# Side-chain edits in a minibinder against a Tannerella acetyltransferase

Target, a GNAT family acetyltransferase from Tannerella (possibly a single domain): MTIQPGLSDRNRATLIGWTNRKGADFLRQWAGPTPHFPLTPEQFDDWSGLYAIFRQGQFVGLIQEIRREQDNVHIGRFVLDPALTGRGIGRAALLIFMDILFRDDTIRSITLNVFDHNLAARKLYERVGFEVLRTIESPEKKYTMIKHKLTP

Starting binder, 72 residues: LPEEFRRLGIISDADYERFLRALRDYMKAHGLPASANMVPVMREVAAREGFSPEQADLAIKALDWEGAISAY

In silico complex, binder last:
């Protein structure tokens, strides 16, 4: 499994296809409230820090480095091919991505937000060592979760 | 509210919290479908709360930054 910076036009079209077939609820779940259904190529123009996820040479998903502030990286928009869920691919991808980010000696933590009702995602993040940092109540309830860099 | 935006001084944490609550209240009152284009709604809510266009841009960007994460 490999994770590479950038998202090609071909792989973007594939992700759009997965998303639009699954529907507007799926789009909101992984992309948040600012994109609109149907997802279009132009909606990616404002997103930076995109990484493509490959498994055995096949494009399987996306993850975003949203912002770096001091010693923290905030990540999001983690989405996999819906046909591949439940196979441990999400855990493996997230571990690799965190390892990539933590290779920067100035980075000490990674944060993400997850909707309170996305139980599968919350369980995944807990299993890889994220813990709840704070609760955000509006406009919809979500948790900020944090993973600290492990010290040898 | 992102620390970068806080340091600009254009929008405060209190302003952002007011925007988020106003957006929640609007969503409850109108029952918007998942397919709704929410950016125009966010701009209308910000305007009703007395935000300048610059303040609204930052509030919407901060909310975009909160992107959801899915493992499925």

The binder's fourth helix and C-terminal tail lie against target residues including His74 to Phe78, Gln29, Trp30 and Tyr125. Its second helix meets the target loop from Ser138 to Glu140, and its third meets target Pro33 and Thr34. All structures, gains, losses and neutral effects described here are computational estimates, not measurements. Each trial edits the current lead, initially the starting binder, and is compared with it.

## 1. Leu20Pro/Trp65Arg

This pair is predicted to be deleterious. In helix 2, Pro20 keeps leucine's contact with target Ser138 but loses Pro139. In helix 4, Arg65 trades tryptophan's packing on target Ile66 and Arg67 for hydrogen bonds. Proline may strain the helix, but neither edit is tested alone.

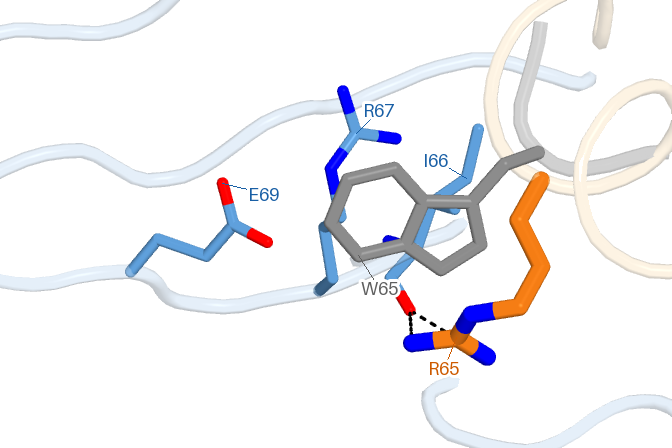
Trp65Arg near target Ile66, Arg67 and Glu69, with the old side chain in gray, the new in orange and target residues in blue. Dashes in these pictures mark polar contacts in a single prediction; the text goes by what most predictions agree on, which may be fewer bonds.

## 2. Leu63Phe/Ile69Phe

The two phenylalanines are computed to be unfavorable. Phe63, in helix 4, packs on target Pro33 and Pro139 as leucine does. In the tail, Phe69 loses target Ile75 and adds a backbone hydrogen bond with Gln29. Binder Met42 also leaves target Pro33 and Thr34, suggesting that added bulk disturbs the fit nearby.

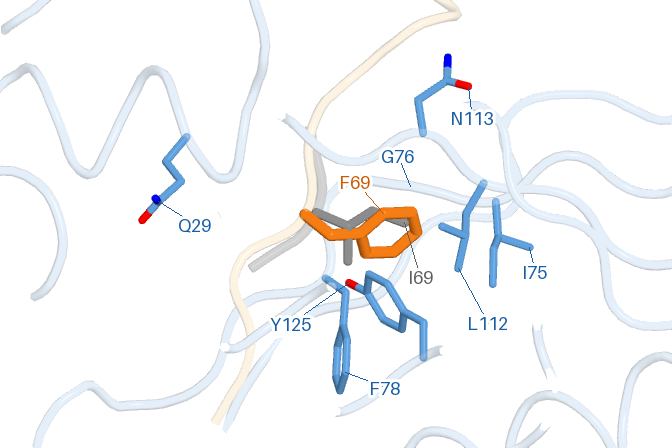
Ile69Phe among target Gln29, Ile75, Gly76, Phe78, Leu112 and Tyr125.

## 3. Leu63Tyr

Tyrosine here is predicted to be deleterious. It retains both target prolines and gains a hydrogen bond to target Arg28, but binder Met27 loses target Glu140, and binder Ala34 loses target Ala24 and Asp25. As with phenylalanine, an aromatic ring may be too large for this position.

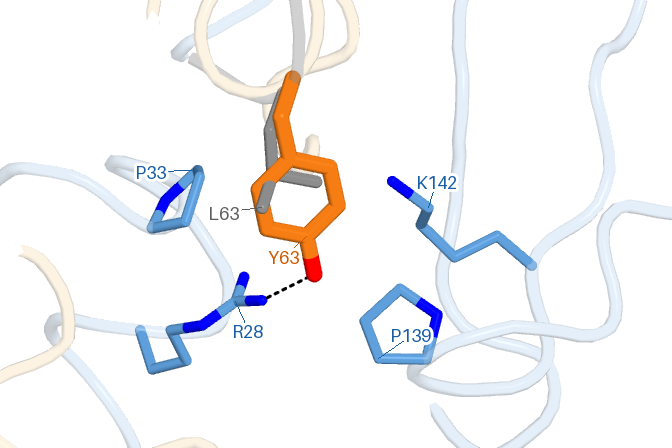
Leu63Tyr with target Arg28, Pro33, Pro139 and Lys142.

## 4. Met27Ile

The computed effect is unfavorable. Methionine reaches from helix 2 to target Glu140, whereas the shorter, branched isoleucine only grazes target Pro139. Lost reach is a plausible cause, although contacts also shift around the following binder loop.

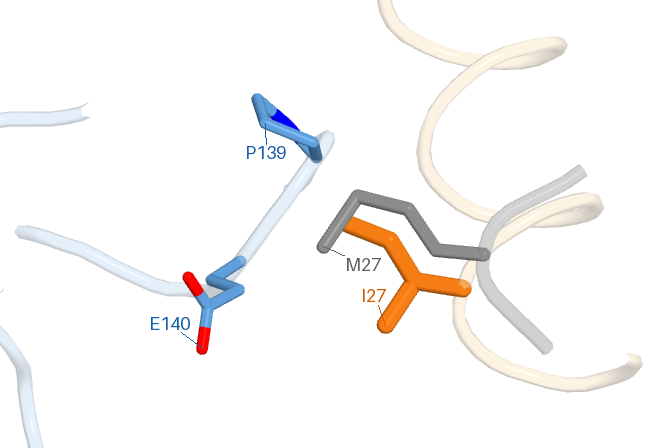
Met27Ile beside target Pro139 and Glu140.

## 5. Trp65Gln

Glutamine is predicted to be beneficial and enters the current lead. It still packs on target Ile66, while a backbone hydrogen bond to target Arg67 replaces the one to His74, which now pairs with binder Glu66. A smaller, uncharged side chain may suit the neighborhood of target Arg67 better than tryptophan or the positive arginine of trial 1.

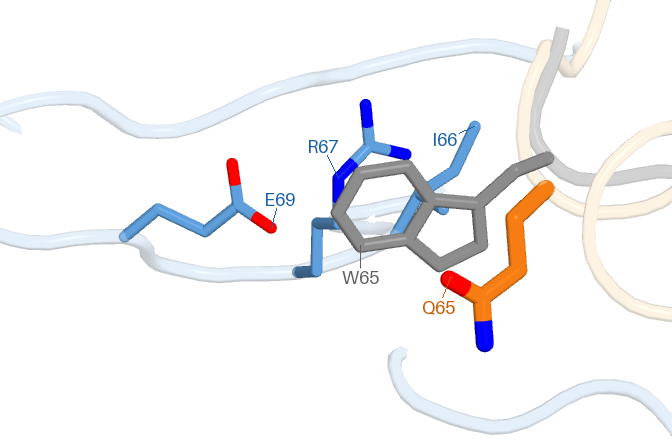
Trp65Gln beside target Ile66, Arg67 and Glu69.

## 6. Leu1Met/Tyr72Ile

Together these terminal edits are computed to be favorable, and both are carried forward. Neither residue at position 1 makes a lasting target contact. Ile72 gives up tyrosine's contact with target Thr85 and backbone bond with Leu80, but keeps packing on Leu80 and Leu124 and adds Phe78. An aliphatic side chain plausibly suits this hydrophobic patch, though its contribution is not isolated.

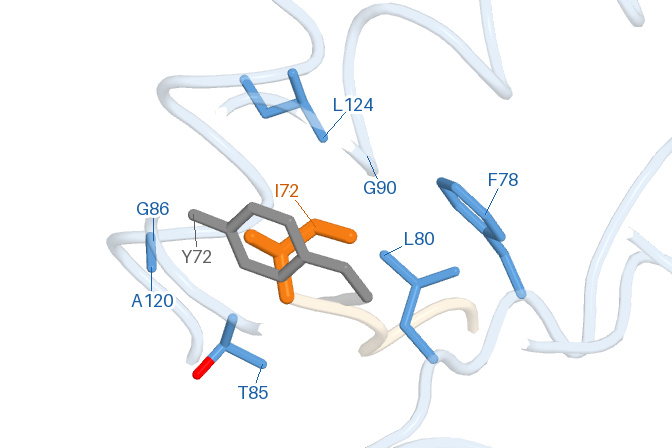
Tyr72Ile near target Phe78, Leu80, Thr85 and Leu124.

## 7. Ile69Gly

Removing this side chain is predicted to be beneficial, and Gly69 joins the current lead. Isoleucine's packing on target Ile75, Gly76, Phe78, Leu112 and Tyr125 disappears, as does its backbone bond with Asn113. Glycine instead pairs its backbone with target Arg77 and Phe78, while binder Ala68 gains target Asn113 and Lys142. Glycine's flexibility probably lets the tail settle in a way that isoleucine and phenylalanine do not allow.

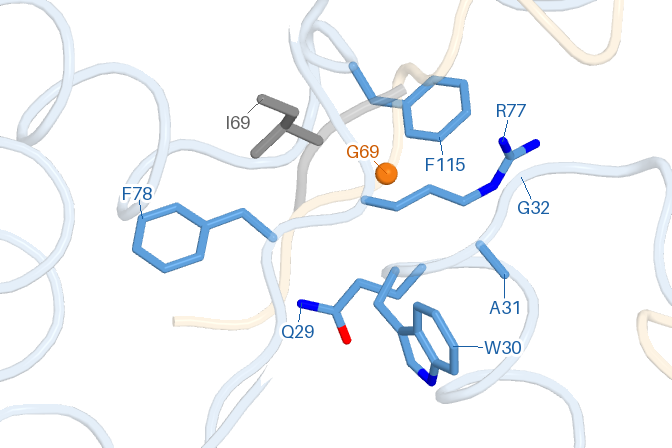
Ile69Gly near target Gln29, Trp30, Arg77 and Phe78.

## 8. Leu20Tyr/Ala71Glu

This combination is predicted to be strongly deleterious. Tyr20 keeps target Ser138 and Pro139, although binder Leu23 loses Pro139. In the tail, Glu71 preserves alanine's packing on target Phe26 and Gln29 and its backbone bonds with Phe78 and Leu80. Burying a charge beside Phe26 could be costly, but such similar contacts do not establish which edit is responsible.

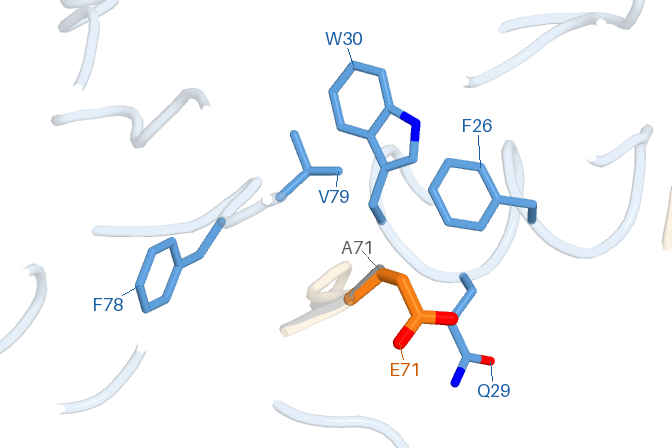
Ala71Glu among target Phe26, Gln29, Trp30, Phe78 and Val79.

## 9. Pro2Val/Met42Phe

The pair is computed to be unfavorable. Near the N terminus, Val2 loses proline's packing on target Arg67, and binder Glu3 loses its backbone bond to target Glu69. In helix 3, Phe42 covers target Pro33 and Thr34 as methionine does, yet binder Leu63 leaves target Pro139. Either edit could account for the decline.

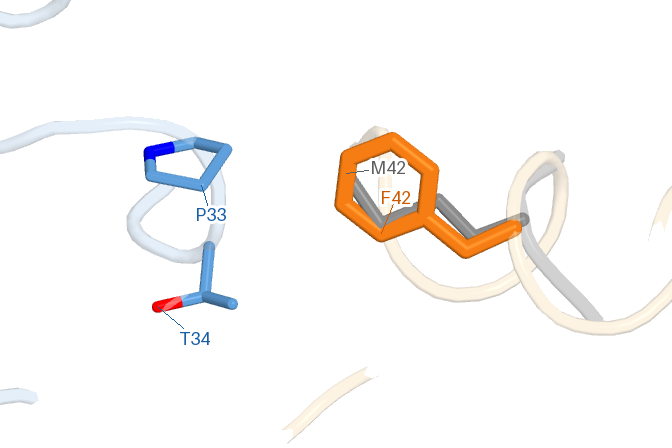
Met42Phe against target Pro33 and Thr34.

## 10. Glu3Gln

This helix 1 edit is predicted to be neutral, and the current lead keeps Glu3. Glutamine retains the backbone hydrogen bond to target Glu69 and adds packing on it. Removing a negative charge near that glutamate brings no evident benefit, perhaps because the bond does not depend on charge.

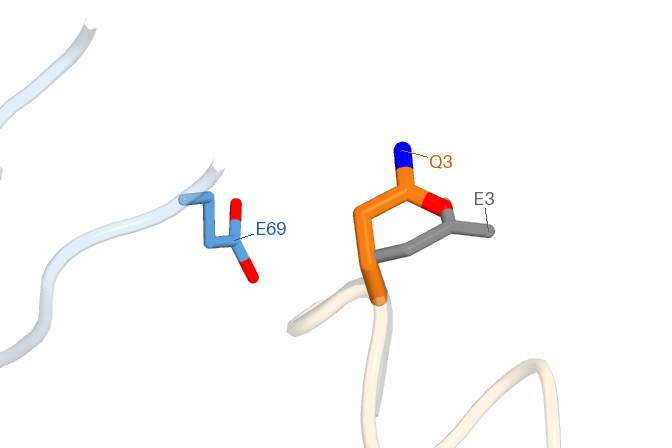
Glu3Gln next to target Glu69.

## 11. Glu4Asp

Shortening this helix 1 residue is computed to be unfavorable. Glutamate only brushes target Glu69, and aspartate has no stable contact. Binder Glu3 loses its bond to target Glu69 and sits with its like charge close by. The effect may be indirect, since aspartate generally supports helices less well.

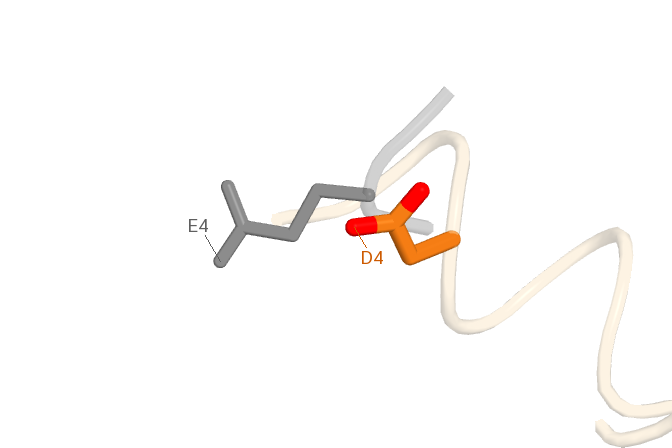
Glu4Asp, with no target residue close enough to be drawn.

## 12. Leu63Ile

The prediction is neutral, so Leu63 stays. Isoleucine holds target Pro33 but lets go of Pro139. Set against the aromatic variants, this suggests that a medium-sized aliphatic side chain matters more than touching both prolines.

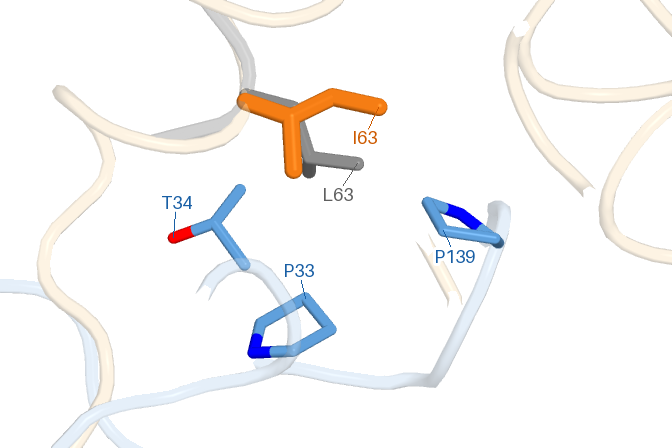
Leu63Ile near target Pro33, Thr34 and Pro139.

## 13. Ala68Thr

Threonine in the tail is computed to make little difference and is not retained. It keeps alanine's contacts with target Asn113, Phe115 and Lys142, adding Val114 and a backbone bond with Gly32. There appears to be room for it, but the extra contacts bring no net gain.

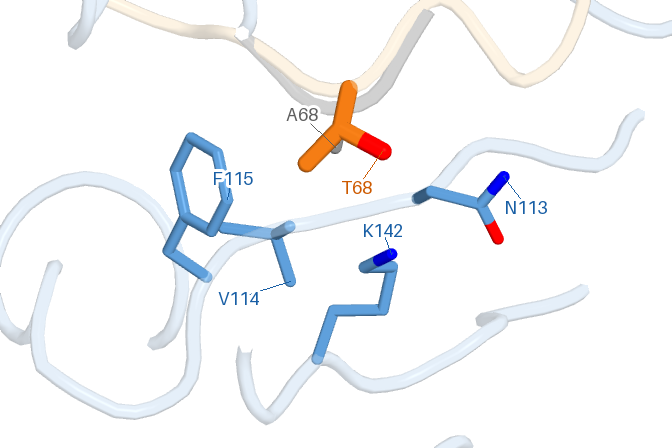
Ala68Thr with target Asn113, Val114, Phe115 and Lys142.

## 14. Arg24Phe/Met42Val

These edits are predicted to be deleterious. In helix 2, Phe24 still packs on target Ser138 and Pro139 but cannot form arginine's hydrogen bond to Ser138. Val42 falls short of target Pro33 and Thr34, and binder Leu63 also loses Pro33. Both edits remove interactions, so the cost cannot be assigned to one.

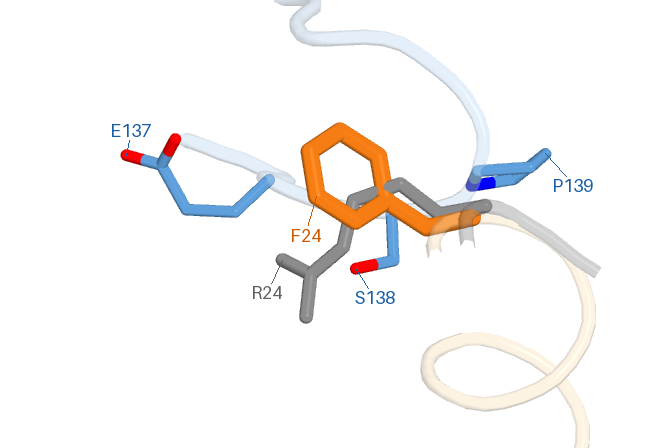
Arg24Phe beside target Glu137, Ser138 and Pro139.

## 15. Met42Thr

This single edit is computed to be strongly unfavorable. Threonine loses methionine's packing on target Pro33 and Thr34, and binder Val39 also leaves Thr34. New contacts on this loop from binder Met38 and Leu63 evidently do not compensate. Given the valine and phenylalanine variants, the position probably favors a long, flexible, nonpolar side chain.

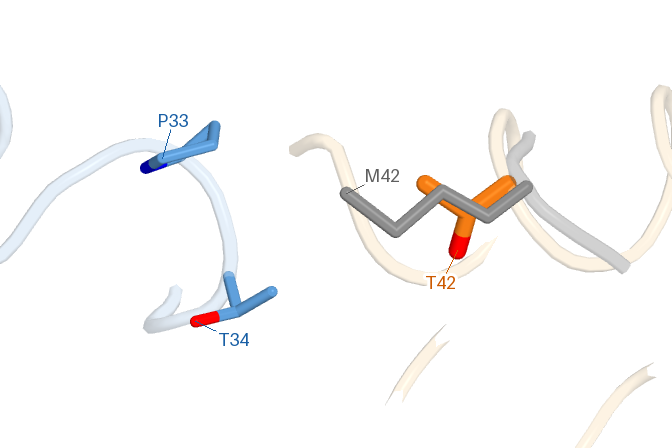
Met42Thr near target Pro33 and Thr34.

## 16. Glu66Thr

Threonine in helix 4 is predicted to be deleterious. It keeps glutamate's backbone bond to target Asn113 but loses the one to His74, along with the packing and salt bridge to Lys142. Binder Asp64 also loses its hydrogen bond to target Trp47. Glutamate's length and charge probably help anchor this segment.

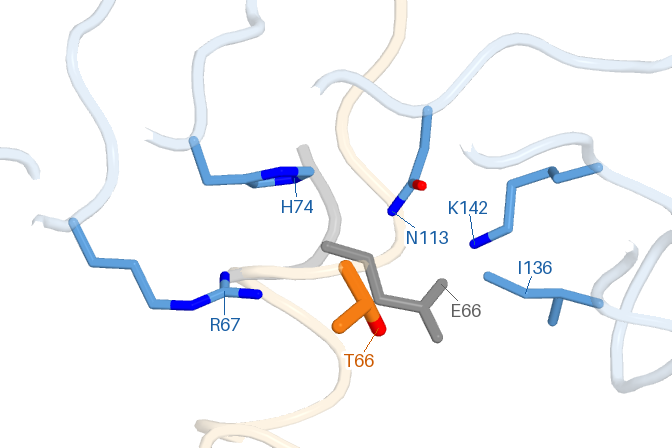
Glu66Thr among target Arg67, His74, Asn113, Ile136 and Lys142.

## Final design and target preferences

The best design is the lead from trial 7, carrying Leu1Met/Trp65Gln/Ile69Gly/Tyr72Ile. It is predicted to be much better than the starting binder, and its interface is modelled with confidence.

Final sequence: MPEEFRRLGIISDADYERFLRALRDYMKAHGLPASANMVPVMREVAAREGFSPEQADLAIKALDQEGAGSAI

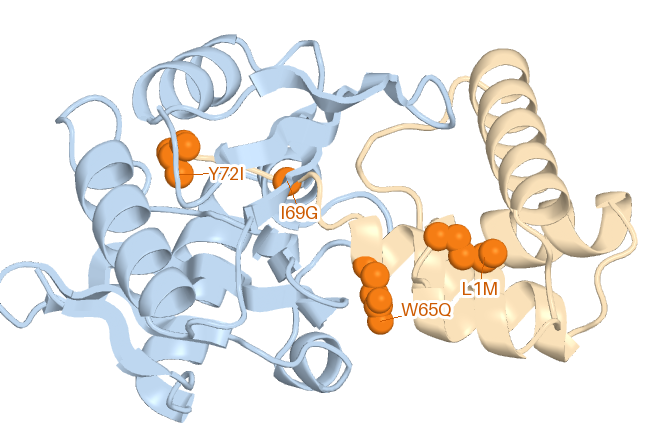
The final complex, with the target in pale blue, the binder in pale orange and side chains that differ from the start as orange spheres.

The predictions favor a tail that lies close enough to pair its backbone with target Gln29, Arg77, Phe78 and Leu80. This is achieved with glycine at binder position 69, alanine or threonine at 68 and alanine at 71. Binder Ile72 covers the hydrophobic patch around target Phe78, Leu80 and Leu124, though it was tested only in a pair.

In helix 4, they favor leucine or isoleucine at 63, glutamine at 65, and glutamate at 66 facing target Lys142. Binder Asp64, never varied, forms a salt bridge with target Arg77. The target's loops favor methionine's reach at binder position 42, against Pro33 and Thr34, and at 27, against Glu140. Binder Leu20 and Arg24 cover target Ser138 and Pro139.

The predictions argue against short, branched residues at binder positions 27, 42 and 66, aromatic rings at 63, bulk at 69 and aspartate at 4. With less certainty, because they come from paired edits, they also discourage replacing Pro2, Leu20 or Arg24, or placing a charge at 71.